Mutational analysis of a nanobody designed against a thioesterase

The target was a thioesterase from Gammaproteobacteria.

Target sequence: MVVHQGVAHPNMCDIMGHMTTRYYVAMFDDASYHFLFKAFGWAGDHAQTEGVGWADVKHVIDYADEVGAGDLLEISAQLEKIGGKSLTVSYSMFNISRNNLAATLQSTSVYFDLTARKAIPITDAMRDQASTYLAPASP

Starting nanobody, numbered sequentially along the chain: EVQLVESGGGLVQAGGSLRLSCAASGSGLRIIEMGWYRQAPGKQRVVVASITSGGETTYSNSVKGRFTISRDNAKNTVYLQMNSLKPEDTAVYYCWLMGPGFPLYWGQGTQVTVSS

Predicted complex (target, then binder):
């Protein structure tokens, strides 16, 4: 599912005209907020009102191709796994302008109690809602 | 400024149907996806359905097979057909819209009450 669309503005690019890695990460971070809202109804204001959030544990980014100034980008997300307290999501950044894959992220995060400062279980209601986004098992 | 106006809520008996509408307006409006979330008193927000500008639909498991989302691109309007309603569906239903980048907008909501 699509979770972000962006543009590689010239000010995001290095002297060679290529988007720097900080902006790949920034766009992936934006995409993760849209995913968490669609999957769980969670938005950043809930951290203050509900005392819960998501803590990143591991990011694995593969840079597949360079992104140039003015290129149009689209990020899609796939829910890979719902653990007891953890979530594994794959993101794909596609370069629409060049019709190629720019980068991928595999993200692992944990559901977190901000007051107790510890990982907490993902509830059954959250699992039911998010299971909509799990990849179907291949036949 | 983006504005979302929901309509079609009300009181209905269990097993009944309702059709919600949400019209989006605003200068320079660009829509990646529109959808519905609901919130019952004391409960967290639950995203129940969405539809992309290309027509791809997604449903939560709790409403799949009972609710149908559709859109009219010419009117920037989305519809939620809610069939086989249950008391558990009682909530305020909010239309939401996702634009390019990060902006997420939602309306004022419409009350749906399902009596047993």
């Amino acid at each position: 599912m699509v979770v972000h669309q962006g543009v590689a503005h010239p000010n995001m690019c290095d002297i060679m005209g290529h988007m720097t890695t900080r902006y790949y990460v920034a766009m992936f971070d934006d995409a993760s907020y849209h995913f968490l809202f669609k999957a769980f109804g969670w938005a950043g204001d809930h951290a203050q009102t509900e005392g819960v959030g998501w803590a990143d544990v591991k990011h694995v980014i593969d840079y597949a191709d360079e992104v140039g100034a003015g290129d149009l980008l689209e990020i899609s997300a796939q829910l890979e796994k719902i653990g007891g307290k953890s979530l594994t999501v794959s993101y794909s950044m596609f370069n629409i302008s060049r019709n190629n894959l720019a980068a991928t992220l595999q993200s692992t995060s944990v559901y977190f109690d901000l007051t107790a400062r510890k990982a907490i279980p993902i509830t059954d209601a959250m699992r039911d809602q998010a299971s909509t986004y799990l990849a179907p098992a291949s036949p | 400024e983006v504005q979302l106006v929901e309509s079609g809520g009300g009181l209905v008996q269990a097993g009944g149907s309702l059709r919600l509408s949400c019209a989006a307006s605003g200068s320079g409006l660009r829509i990646i996806e529109m959808g519905w979330y609901r919130q019952a008193p004391g409960k967290q927000r639950v995203v129940v359905a969405s539809i992309t500008s290309g027509g791809e639909t997604t449903y939560s498991n709790s409403v799949k097979g009972r609710f149908t989302i559709s859109r009219d691109n010419a009117k920037n309007t989305v519809y939620l057909q809610m069939n086989s309603l249950k008391p558990e569906d009682t909530a305020v239903y909010y239309c939401w819209l996702m634009g390019p980048g990060f902006p997420l907008y939602w309306g004022q909501g419409t009350q749906v009450t399902v009596s047993s």

Every structure and binding outcome described here was computed rather than measured.

(1) The first variant carried Glu33→Gln, removing a negative charge from the nanobody's CDR1. The starting design had no reliably predicted binding mode, so Glu33 had no assignable partners. The mutation appeared to impair predicted binding. The variant could not be placed reliably either, and the starting design remained the running best.

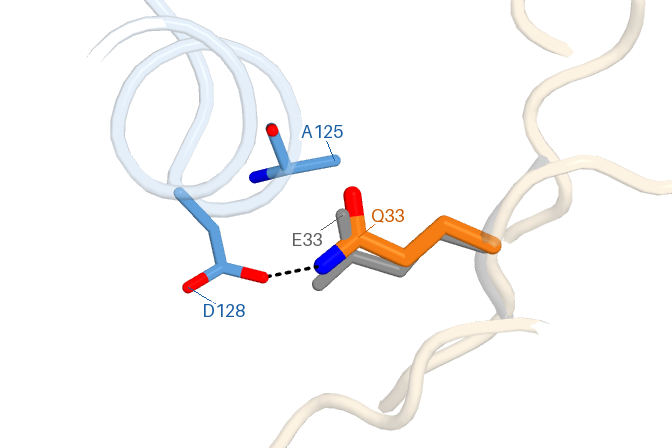
Glu33→Gln near target Ala125 and Asp128, with the old binder superposed on the new pose (old side chain gray, new one orange, target residues blue). Here and below, any dashes link polar atoms that lie close in one sampled model; a bond that most other predictions lack is treated as absent in the text.

(2) Ile32→Gly, Thr58→Ser and Gly101→Ala changed one residue in each CDR, none with defined contacts. The variant's predicted affinity probably sank below that of the running best. Its placement stayed uncertain, and no single mutation could be blamed.

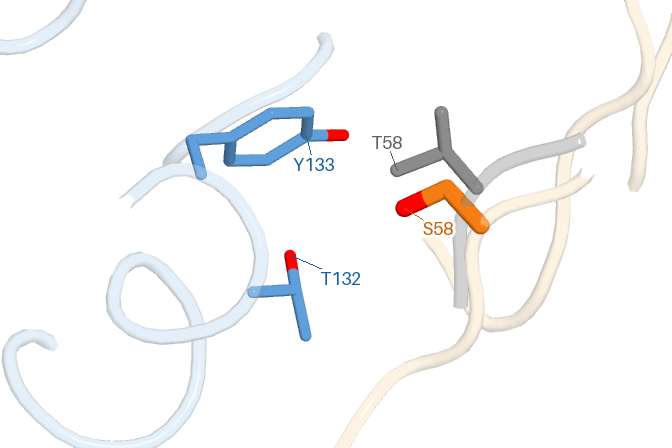
Thr58→Ser near target Thr132 and Tyr133.

(3) Ile32→Leu and Glu33→Asp in CDR1 were combined with Ser50→Asn in CDR2, again at positions without known partners. The computed binding outlook was likely negative. No dependable interface emerged to explain the decline.

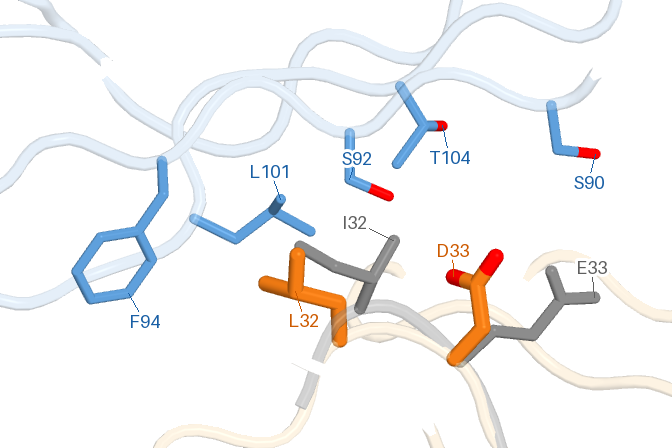
Glu33→Asp and Ile32→Leu near target Ser90, Ser92, Phe94, Leu101 and Thr104, with the old binder superposed on the new pose.

(4) Phe102→Asn replaced a CDR3 aromatic ring, its contacts undefined, with a small amide. The mutation appeared to have essentially no effect on predicted binding and was not kept. With neither design docked reliably, the tie said little about this position.

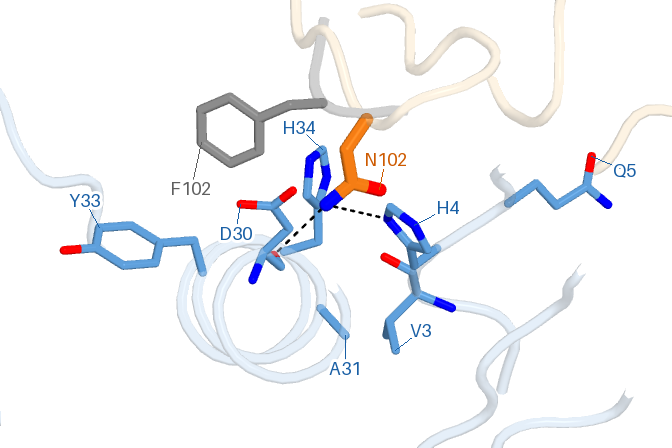
Phe102→Asn near target Val3, His4, Gln5, Asp30, Ala31, Tyr33 and His34.

(5) Ile32→Val shortened a CDR1 side chain that had no established partner. The variant's modelled affinity probably fell below that of the running best. Its orientation remained unresolved, leaving the cause unknown.

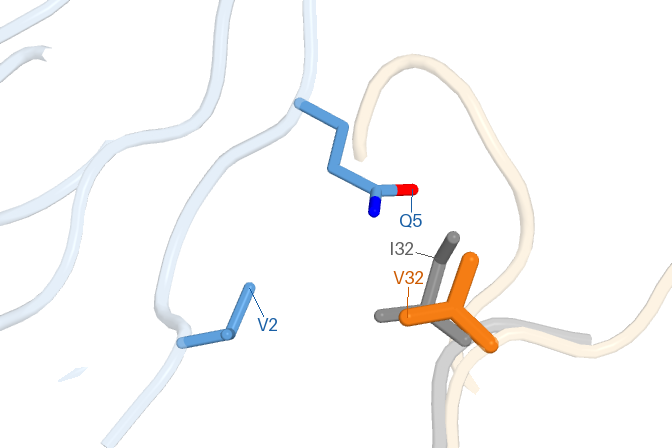
Ile32→Val near target Val2 and Gln5.

(6) Thr58→Met put a longer, nonpolar side chain at a CDR2 position with unknown contacts. The predicted outlook for binding was likely negative. Methionine gained no partner that could be trusted.

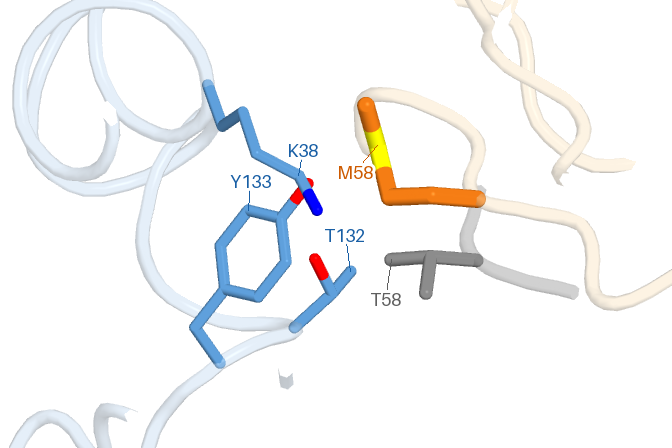
Thr58→Met near target Lys38, Thr132 and Tyr133.

(7) Thr58→Ile kept the branching of the same threonine but removed its hydroxyl. The mutation appeared to weaken modelled binding. Both nonpolar replacements had thus fared worse than threonine, though without a settled complex no contact could account for this.

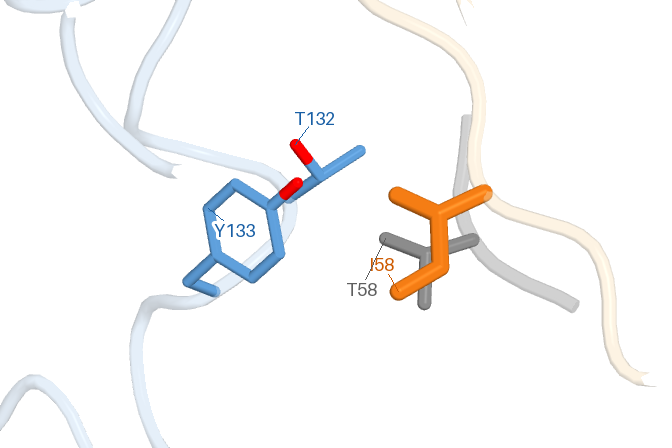
Thr58→Ile near target Thr132 and Tyr133.

(8) Ser50→Phe and Tyr59→Gln in CDR2 were combined with Met98→Ile in CDR3; none of the old residues had assignable contacts. The variant's predicted affinity probably rose far above that of the running best, and all three mutations were carried forward. The nanobody now adopted a defined pose, with Phe50 against target Met1, Lys38 and Tyr133. Gln59 only grazed target Thr132, as Ile98 did target His34. A phenyl ring plausibly suited the methionine, the tyrosine and the lysine's aliphatic stem, but the mutations were not tested separately, so the gain belonged to the set.

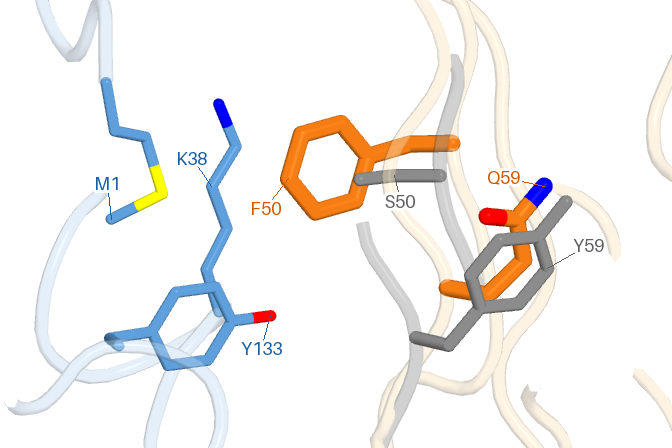
Ser50→Phe and Tyr59→Gln with target Met1, Lys38 and Tyr133.

(9) Thr58→Val, Gly101→Asn and Phe102→Trp were made together. Thr58 had lightly touched target Thr132 and Tyr133, and Gly101 had brushed target Gln5. Phe102 had lain against the target strand from Val2 to Gln5 and against helix residue His34, to which its backbone hydrogen-bonded. The computed binding outlook was likely negative. Val58 grazed only target Tyr133, and Asn101 had no persistent partner. Trp102 kept the packing but hydrogen-bonded to the backbone of target Val3, and the His34 bond disappeared. That exchange may have been unfavorable, although either other mutation could have contributed.

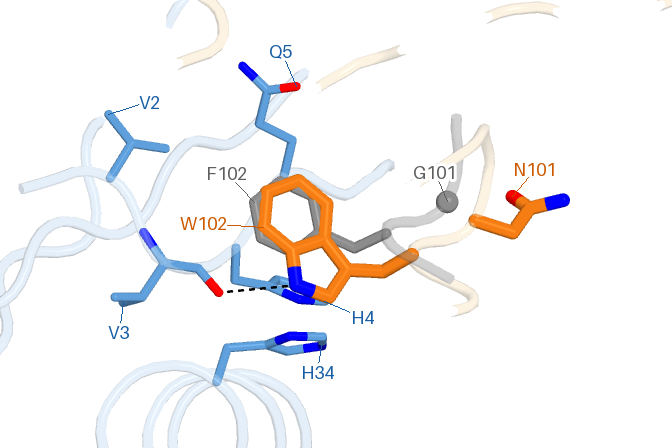
Phe102→Trp and Gly101→Asn with target Val2 to Gln5 and His34.

(10) Phe102→Val removed the ring that had rested on the target's N-terminal strand and His34. The mutation appeared to impair predicted binding. Val102 made no lasting contact and the nanobody shifted, suggesting that valine was too short to span strand and helix.

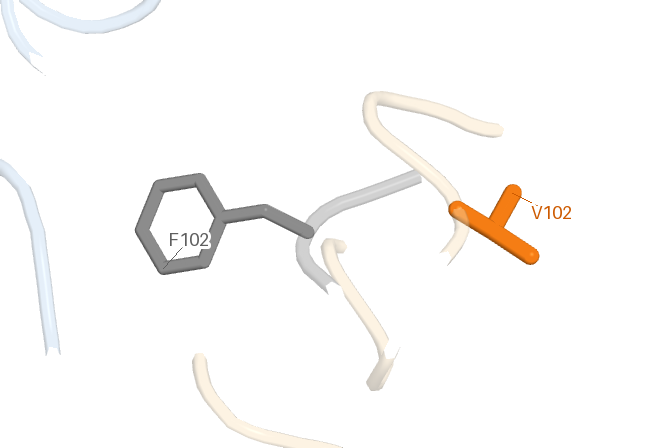
Phe102→Val, with the old binder superposed on the new pose and no target residue close enough to draw.

(11) Leu104→Val shortened a CDR3 residue that had packed against target Phe37. The variant's expected affinity probably sank far below that of the running best. The defined pose was lost. Because valine is also hydrophobic, leucine's reach and shape were probably what mattered.

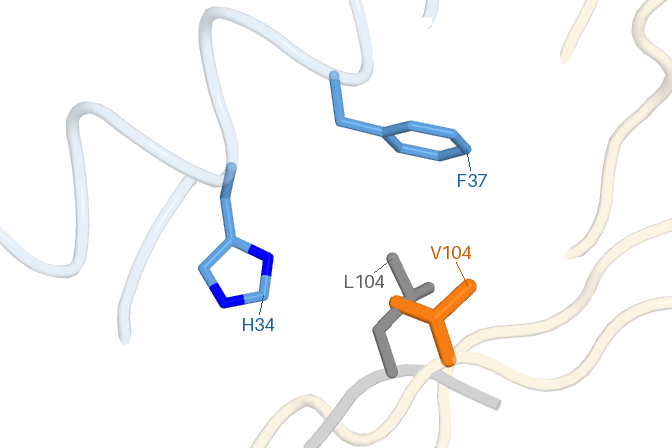
Leu104→Val with target His34 and Phe37.

(12) Phe102→Tyr added a hydroxyl to the ring contacting target Val2 to Gln5 and His34. The predicted binding outlook was likely positive, and the variant became the running best. Tyr102 kept the backbone hydrogen bond to target His34 and all the packing except that with Val2. A more polar ring may have suited the neighboring histidines and glutamine, but no new hydrogen bond explained the gain.

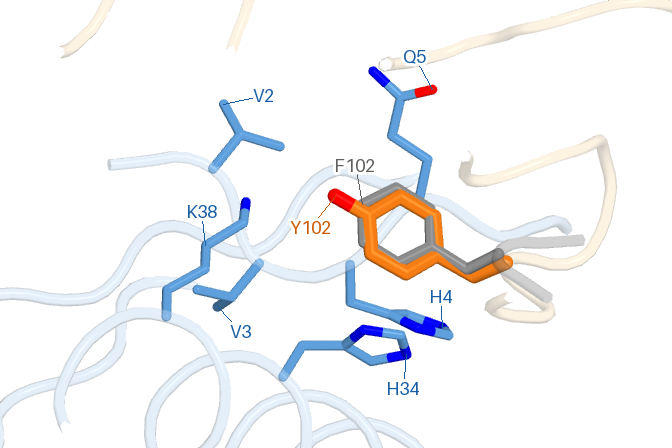
Phe102→Tyr with target Val2 to Gln5, His34 and Lys38.

(13) Glu33→Asn, Phe50→Glu and Leu104→Trp were combined. Glu33 had formed a salt bridge with target Lys38, Phe50 had rested on target Met1, Lys38 and Tyr133, and Leu104 on target Phe37. Together the mutations appeared to impair modelled binding severely. No reliable pose remained. Losing the charge pair, placing a carboxylate at a packing site and crowding target Phe37 were all plausible causes that could not be separated.

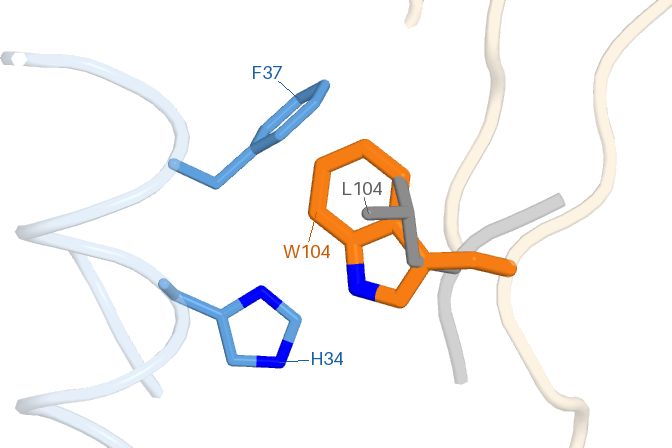
Leu104→Trp with target His34 and Phe37, the variant superposed on the earlier design's pose.

(14) Pro103→Arg altered a CDR3 residue with no persistent target contact. The variant's predicted affinity probably rose above that of the running best, and the mutation was kept. Arg103 had no steady partner either, but nanobody framework residue Gln44 now packed against target His46. Removing proline's backbone constraint may have let the nanobody settle differently, so any benefit seemed indirect.

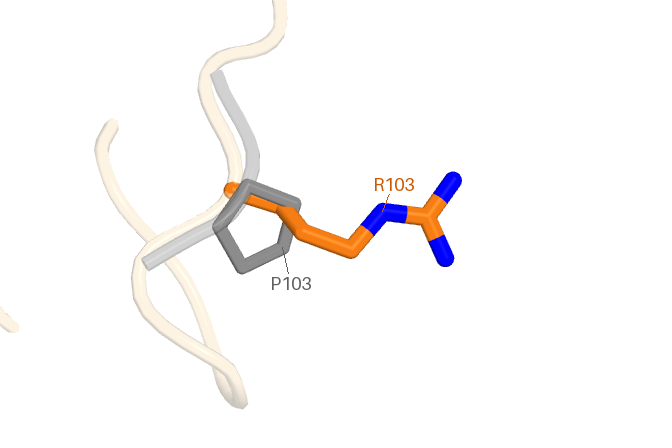
Pro103→Arg, with no target residue close enough to draw.

(15) Tyr102→His placed a smaller, more polar ring where tyrosine had contacted target Val3, His4, Gln5 and His34. The computed binding outlook was likely strongly negative. His102 gained hydrogen bonds to the target backbone at Val3, His4 and Gln5 and kept the His34 bond. However, it no longer packed against Gln5, and nanobody Gln44 lost its packing with target His46. The added bonds, which must compete with water, apparently did not repay the lost packing.

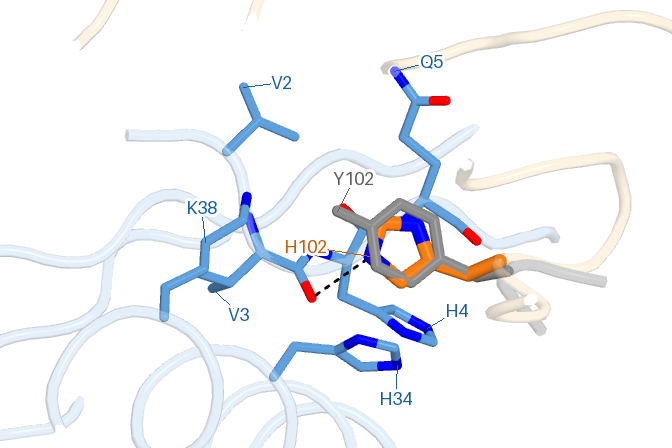
Tyr102→His with target Val2 to Gln5, His34 and Lys38.

(16) Leu104→Lys introduced a charge where leucine had met target Phe37. The mutation appeared to weaken predicted binding greatly. The nanobody could no longer be placed with confidence, probably because a flexible, charged chain substituted poorly for compact hydrophobic packing.

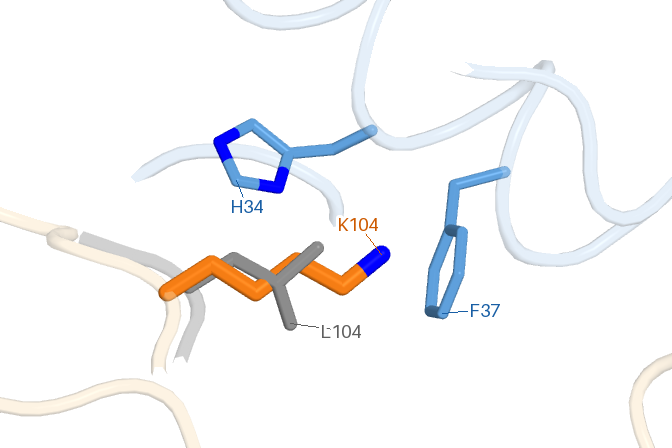
Leu104→Lys with target His34 and Phe37, the variant superposed on the earlier design's pose.

(17) Ile32→Val, Tyr102→Ser and Leu104→Trp were made together. On the target, Ile32 had grazed Gln5, Tyr102 had covered Val3 to Gln5 and His34, and Leu104 had contacted Phe37. The variant's modelled affinity probably fell far below that of the running best. Its binding mode became uncertain. Removing the ring at 102 and adding bulk at 104 may both have hurt, but neither was isolated.

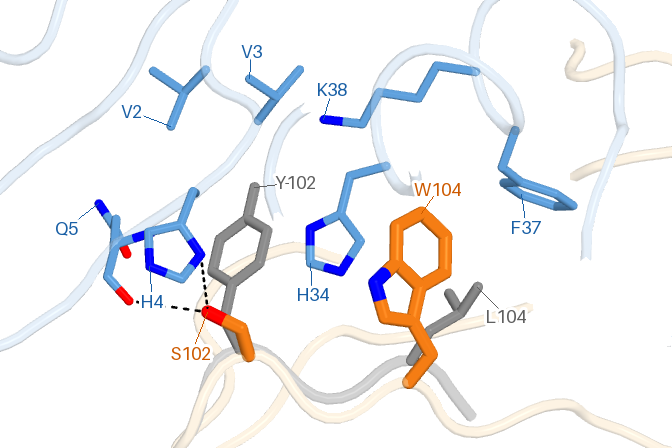
Tyr102→Ser and Leu104→Trp with target Val2 to Gln5, His34, Phe37 and Lys38.

(18) Tyr102→Leu substituted an aliphatic side chain for the ring lying against target Val3 to Gln5 and His34. The predicted outlook for binding was likely strongly negative. Leu102 retained the backbone hydrogen bond to target His34 but packed only against target His4. Nanobody Ile98 gained packing with target His34, while nanobody Gln44 lost its packing with target His46. Hydrophobicity alone apparently could not replace a broad, flat ring.

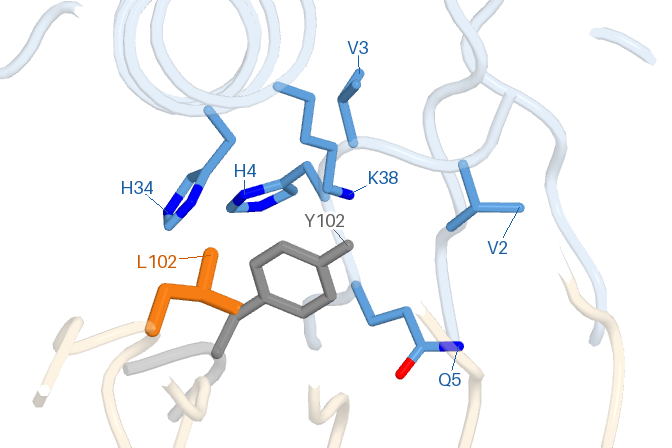
Tyr102→Leu with target Val2 to Gln5, His34 and Lys38.

The best design overall was variant 14, carrying Ser50→Phe, Tyr59→Gln, Met98→Ile, Phe102→Tyr and Pro103→Arg. Its predicted binding was far better than that of the starting design, and its interface was modelled with moderate confidence.

Final sequence: EVQLVESGGGLVQAGGSLRLSCAASGSGLRIIEMGWYRQAPGKQRVVVAFITSGGETTQSNSVKGRFTISRDNAKNTVYLQMNSLKPEDTAVYYCWLIGPGYRLYWGQGTQVTVSS

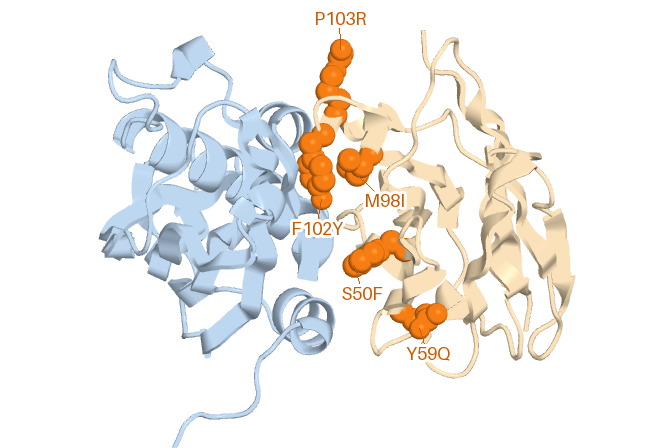
The final complex, with the target pale blue, the nanobody pale orange and the side chains that differ from the start as orange spheres.

The predictions favored a binder that covered the target's N-terminal strand and the helix bearing His34, Phe37 and Lys38. At binder position 102, once a pose was established, they favored a six-membered aromatic ring spanning strand and helix, with tyrosine ahead of phenylalanine. At 104 they favored leucine, which joined binder Tyr37, Val47 and Trp96 around target Phe37. Binder Phe50 and Glu33 met target Lys38 with aromatic packing and a salt bridge, respectively, although neither was tested alone in this pose. Arginine was preferred to proline at 103 despite lacking a steady contact.

The nanobody framework supplied further contacts through residues that were never varied. Its Gln44 met target His46 and Tyr111, its Arg45 formed a salt bridge with target Asp45, and its Asn61 hydrogen-bonded to target Ser131 and Thr132.

The predictions argued against valine, leucine or histidine at binder position 102, even where hydrogen bonds were gained, and against a shorter or positively charged side chain at 104. Tryptophan at either position appeared only in combinations, all of which were predicted to weaken binding.